The binder covered a patch of short strands and loops on a PRC-barrel domain-containing protein from Capillimicrobium parvum, where exposed nonpolar side chains lay among polar and charged ones. Nothing was tested at the bench: the structures and all effects on binding were computed.

The target's sequence: MVVSQRHREWIGHRVDDQHGVRIGTVEEVFIDPETTLTWILVAMGRFTRRHTLVPVRDVVPGDSRLWMPIERSDVTSAPRATGRDAWQRGSFRSLLYRHYGLTGLPRRRGASAATAS

The starting design, an 83-residue helical minibinder: MSERERELKEGLEDFRKEFFKAMPELQELYESGSPSSKEEAEKILREFEKKFEKLLKEFPTEEAKKKAKGYLNVVKLRAKEVQ

The two are predicted to dock like this:
Amino acid sequence: MVVSQRHREWIGHRVDDQHGVRIGTVEEVFIDPETTLTWILVAMGRFTRRHTLVPVRDVVPGDSRLWMPIERSDVTSAPRATGRDAWQRGSFRSLLYRHYGLTGLPRRRGASAATAS
Amino acid sequence: MSERERELKEGLEDFRKEFFKAMPELQELYESGSPSSKEEAEKILREFEKKFEKLLKEFPTEEAKKKAKGYLNVVKLRAKEVQ
């Protein structure tokens, strides 16, 4: 993934789930050059600053924050970034795409996430 | 995957596309802040809520209910921010 020049104004904004419960704060915006999908890097927690990537296509932007149409537990159970280079690894990106249901999207028959590598 | 599950996923994807297609116009109306802009934004949100309710009637599975609730809830949160 590479830093995106789009949505720079979201950095520093709060991210909430569908119930208004805080998930974290936007630290960076990335784009996956292979899929063109945009991801936000969300910093979670106040003390240990854990990080996760959240796909933009399911984010609803507001004035002071972003909302996700999921629950916080769906984000906390997502693959965790272990080190600053985690999102460069294809295996980590594959886990993210699978977790958020972005593999084999039903736009056509025959799209097979199970055999894509 | 059953044919019903496929129809559900396609229906949810179609509503997701409509939801995000409407968001730029809603955002502009909210940012305008005038009473007429707020009234128009609420009209659009009510039409969107009706579309979600129609989806729930056609696909009354727990998966459809959970996903449609998510989108409906974030629309309601955005509407509250305007007020």

On the target, Val60, Trp67 and Pro69 formed the greasy part of the patch, bordered by Gln18, His19, Arg57, Asp58 and Asp63. The binder met it with its first and third helices. Each mutant was built from, and compared with, the current lead, initially the starting design.

With V74F applied, binding to the target was predicted to fall sharply. The binder's Val74, on the third helix, had nestled among the target's Gln18, Val60, Trp67 and Pro69. The mutant could not be placed reliably, perhaps because a phenyl ring overfilled that space.

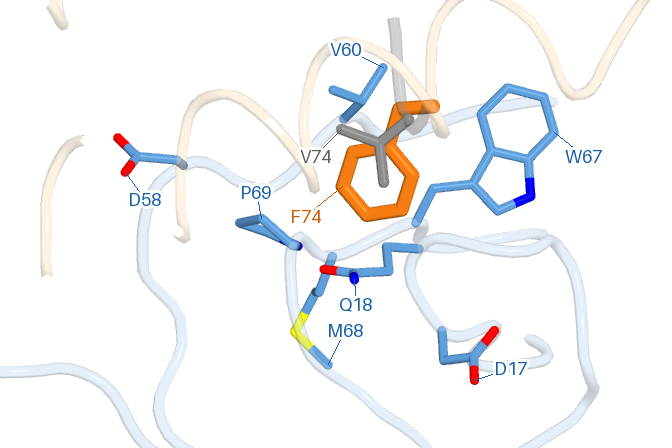
V74F near the target's Gln18, Val60, Trp67 and Pro69, with the old side chain gray, the new one orange and target residues blue. In every panel, a dashed line is a polar contact in that particular model; the discussion ignores those that don't recur across predictions.

In the R16Y/V74F mutant, the binder's modelled hold was much weaker. The binder's Arg16, on the first helix, had lain against the target's Arg57 and hydrogen-bonded to its backbone. Tyrosine there did not rescue V74F, and the binding position remained uncertain.

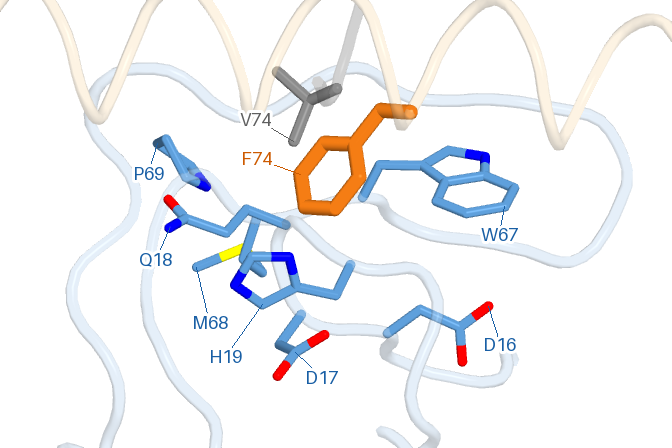
The V74F edit of R16Y/V74F, beside the target's Gln18, Trp67 and Pro69.

When E10K was applied, predicted contact with the target persisted about unchanged. Neither glutamate nor lysine at this first-helix position engaged the target consistently, which may explain why the charge reversal mattered little. The edit was not kept.

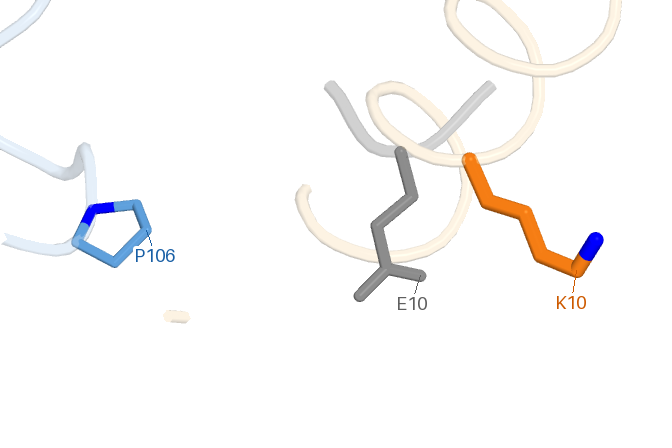
E10K with the target's Pro106.

For the binder carrying R16E/F20D, the computed association was disfavored relative to the current lead, and no dependable pose emerged. The binder's Phe20 had rested on the target's Asp58 and Val60. The new acids may have been repelled by Asp58, and aspartate is a poor cover for valine.

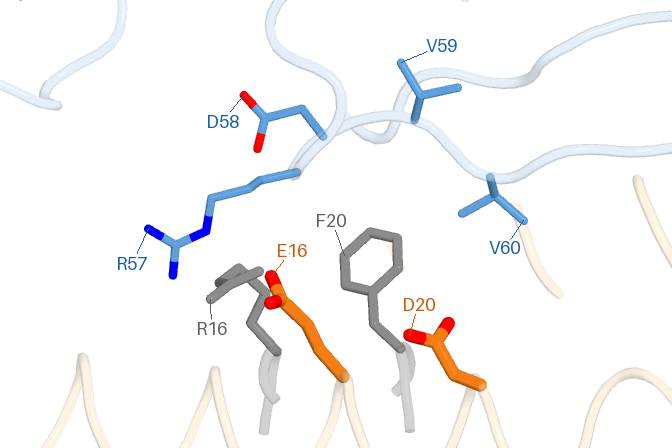
R16E/F20D facing the target's Arg57, Asp58, Val59 and Val60.

Edited by E10K/E81K, the binder was expected to bind far less strongly. Its Glu81, late in the third helix, had leaned on the target's Gly62, Asp63 and Trp67 and hydrogen-bonded to Ser64 and the backbone of Asp63. Since E10K alone was neutral, E81K was the likely cause: lysine might seem suited to Asp63, but cannot accept backbone hydrogen bonds.

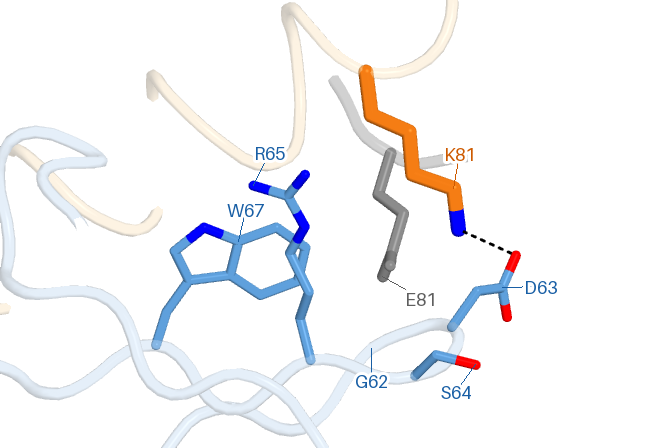
E81K beside the target's Gly62, Asp63, Ser64 and Trp67.

With F20L/E81A applied, binding was presumably reduced, as the model rated it lower and settled on no clear arrangement. Leucine kept binder position 20 nonpolar, while alanine removed Glu81's hydrogen-bonding group. That loss was a plausible cause, though the edits were not separated.

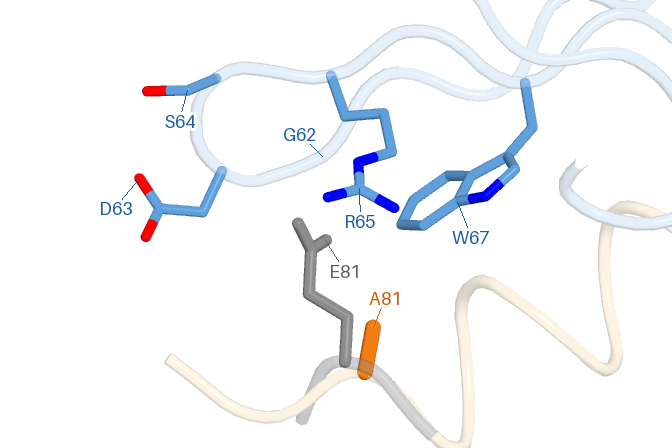
E81A with the target's Gly62, Asp63, Ser64 and Trp67.

In the E10D/L77F mutant, the predicted hold was far weaker and the placement unreliable. The binder's Leu77 had fitted against the target's Gln18, His19 and Trp67. With position 10 off the interface, an ill-fitting rigid ring at 77 seemed the likelier problem.

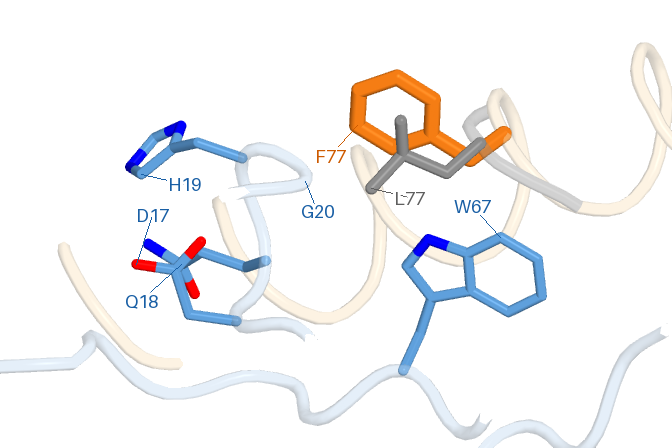
L77F among the target's Gln18, His19 and Trp67.

When R16D/N73R was applied, modelled contact weakened greatly, leaving no trustworthy pose. Aspartate could not mimic Arg16's hydrogen bond to the target's backbone, and a long arginine replaced the binder's Asn73, which had hydrogen-bonded to the target's Gln18. Either edit could have been responsible.

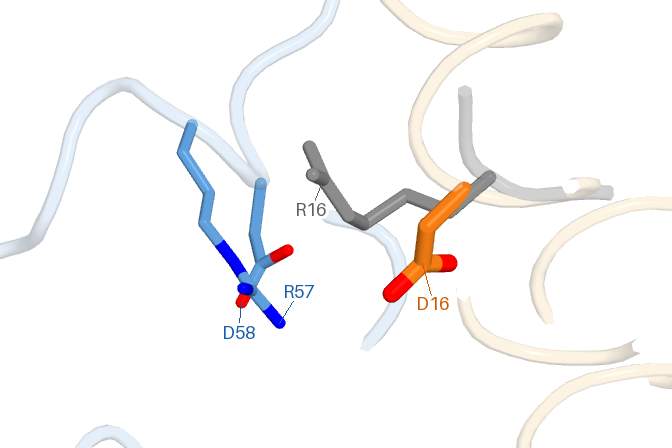
R16D near the target's Arg57 and Asp58, with the mutant overlaid on the earlier design's pose.

For the binder carrying N73Y, the predicted association was strongly disfavored. This edit alone was enough to unsettle the complex, suggesting that asparagine's small amide suited the target's Gln18 in a way that a bulky phenol could not.

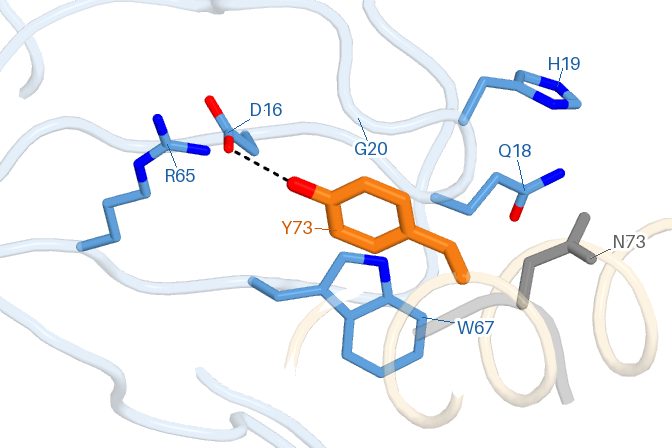
N73Y beside the target's Gln18, His19 and Trp67.

Edited by F20Y/L77H, the binder was computed to bind much less strongly, with no convincing placement. Both edits added polarity where the binder had covered nonpolar target side chains, Val60 at position 20 and Trp67 at 77. Burying those polar groups may have been costly.

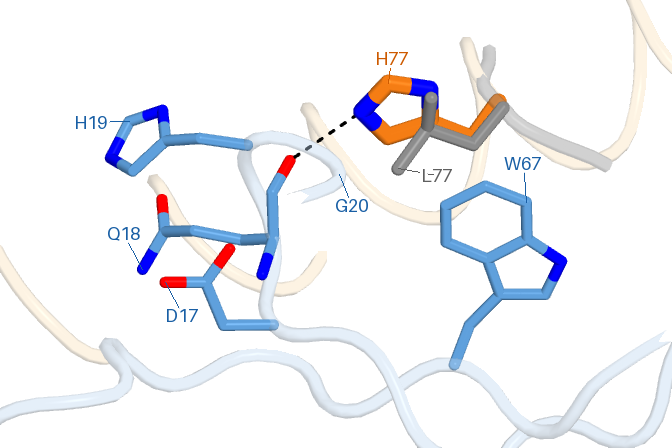
L77H next to the target's Gln18, His19 and Trp67.

With K9L/G70A applied, predicted binding was enhanced. The binder's Gly70 had only grazed the target's Gln18 and Pro69, whereas alanine sat against Pro69; position 9 stayed off the interface. The added methyl may have filled a gap and steadied the third helix, although Leu9 could also have contributed.

The gain came even though the binder's Arg16 stopped packing against Arg57, its Met23 left Val60, and its Arg78 lost a salt bridge to Asp63. This mutant became the current lead.

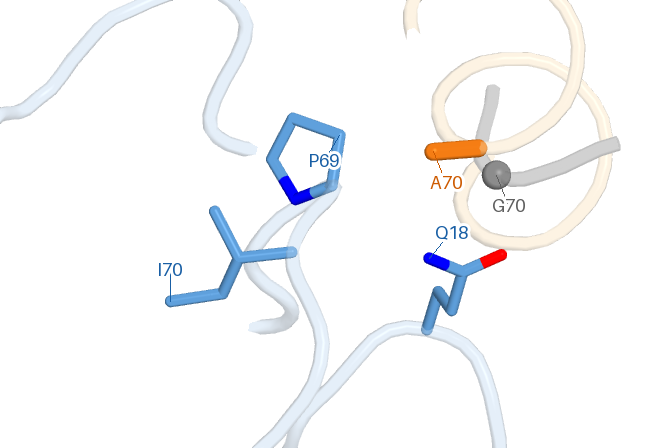
G70A with the target's Gln18, Pro69 and Ile70.

In the F19Y mutant, the computed hold was weaker. Neither ring at this position on the binder's first helix made lasting contact with the target, so the contacts offered no explanation.

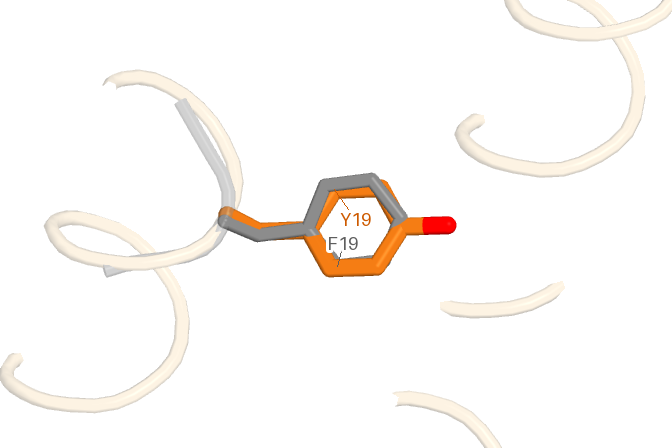
F19Y, with the old binder overlaid on the new pose and no target residue near enough to draw.

When Y71R was applied, modelled contact strengthened. The binder's Tyr71 had lain against the target's Asp58 and Pro69. Arginine gave up Pro69 but formed a salt bridge with Asp58, apparently worth more than the cost of approaching the target's positive Arg57.

Meanwhile the binder's Arg16 lost its own salt bridge to Asp58, and its Glu13 came near that acid. Y71R joined the current lead.

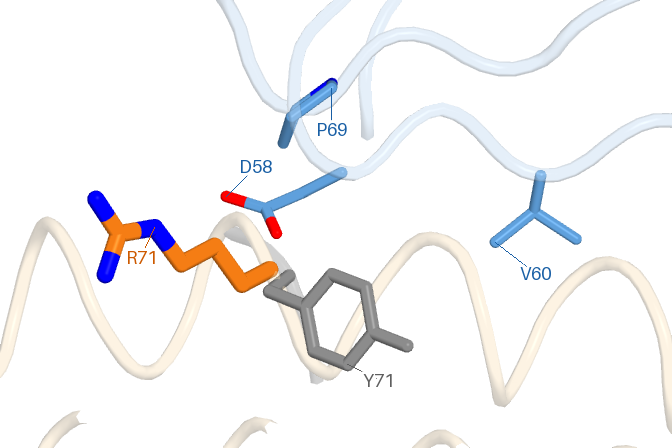
Y71R beside the target's Asp58, Val60 and Pro69.

For the binder carrying R78E, the predicted association was heavily disfavored and the pose doubtful. The binder's Arg78 no longer paired with Asp63, but still lay across the target's Val60 and Trp67. Glutamate probably covered them less well, while adding negative charge to an already acidic neighborhood.

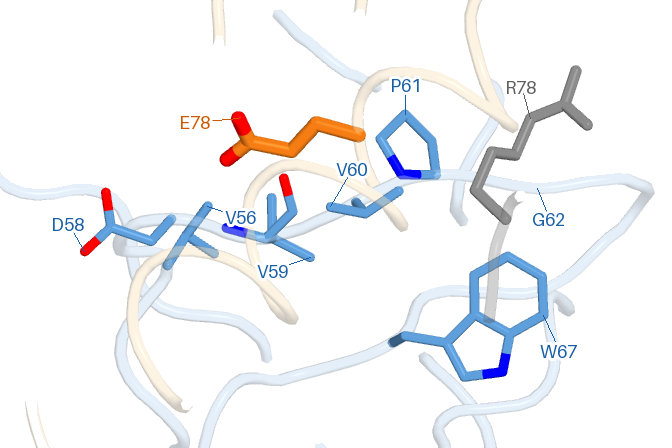
R78E near the target's Asp58, Val60 and Trp67, with the mutant overlaid on the earlier design's pose.

Edited by F20L, the binder was expected to bind more strongly, and the edit was kept. Leucine touched the target's Val60 just as phenylalanine had, so a better fit could only be inferred. The result pointed toward E81A as the trouble in F20L/E81A, although the lead had changed since then.

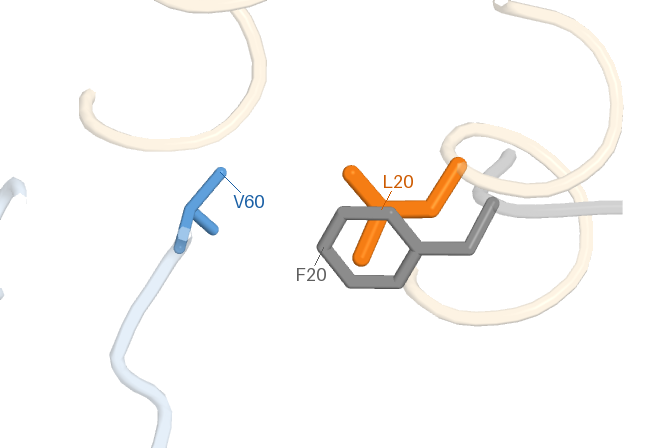
F20L against the target's Val60.

With R78G/E81D applied, computed binding was greatly reduced and the binder's position became uncertain. Glycine removed the side chain covering the target's Val60 and Trp67 and may have loosened the helix. Aspartate kept Glu81's charge but might have been too short to reach the backbone of Asp63.

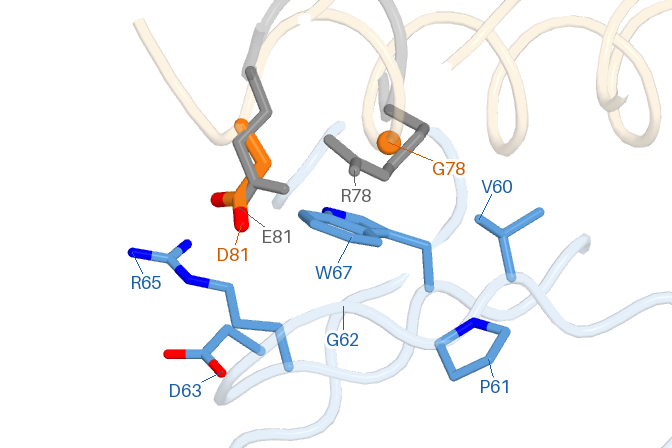
R78G/E81D with the target's Val60, Gly62, Asp63 and Trp67.

In the Y30K mutant, the predicted hold was weaker. Binder position 30, on the first helix, had no stable target partner before or after, leaving the drop unexplained by contacts.

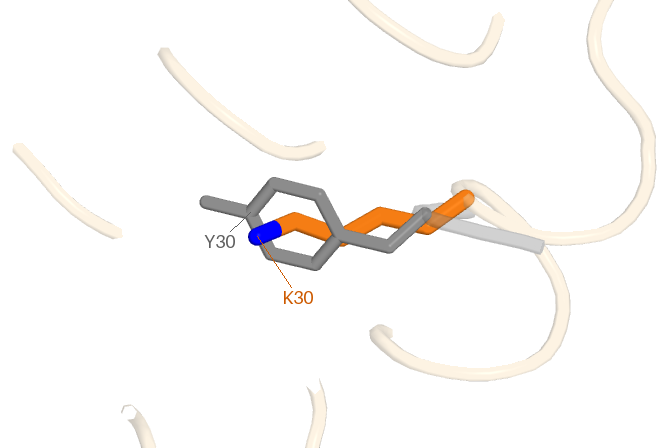
Y30K, with no target residue close enough to show.

When F19Y/E47R was applied, modelled contact strengthened, and both edits were kept. Neither binder position 19 nor 47, on the second helix, engaged the target consistently, so any effect was probably indirect. F19Y alone had hurt an earlier lead, but E47R was never tried alone and could not be given sole credit.

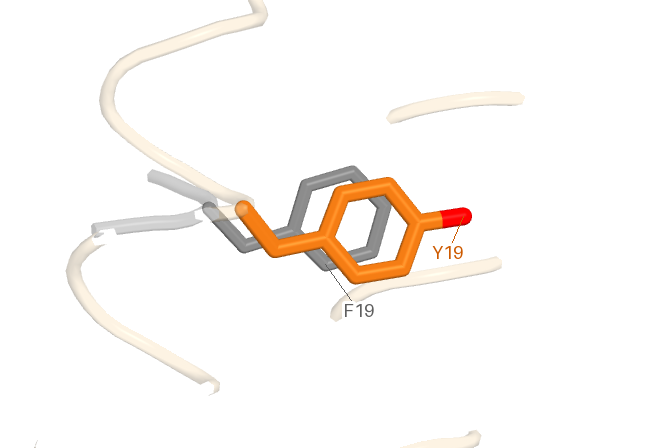
The F19Y edit of F19Y/E47R, with no target residue within drawing range.

That mutant was the best design overall, carrying K9L/F19Y/F20L/E47R/G70A/Y71R. It was predicted to bind far better than the start, with a confidently modelled interface.

Its sequence: MSERERELLEGLEDFRKEYLKAMPELQELYESGSPSSKEEAEKILRRFEKKFEKLLKEFPTEEAKKKAKARLNVVKLRAKEVQ

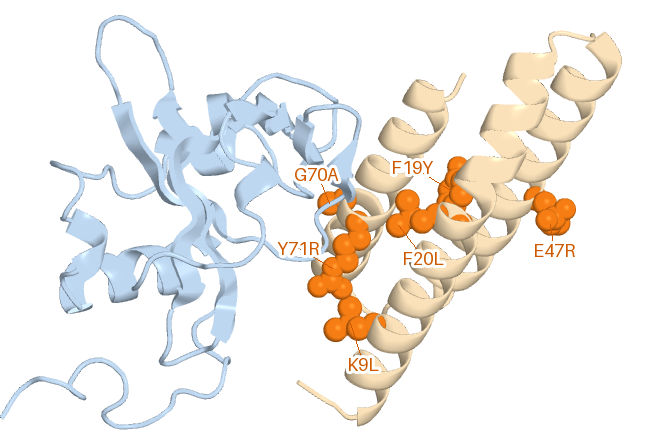
The final complex, with the target pale blue, the binder pale orange and side chains changed from the start as orange spheres.

For this target, the predictions favored a third helix fitted closely over Val60, Trp67 and Pro69. On the binder, that meant a small alanine at 70, a compact valine at 74, leucine at 77 and arginine's long side chain at 78. From the first helix, leucine at 20 added nonpolar cover for the target's Val60.

Around that core, they favored specific polar partners on the binder: Arg71 for the target's Asp58, Arg16 for the backbone there, Asn73 for Gln18, and Glu81 for the backbone of Asp63. They disfavored aromatic bulk at 73 and 74 and an acid at 78. Less certainly, because those edits came in pairs, they also argued against rings at 77, acids at 16 or 20, and replacing Glu81.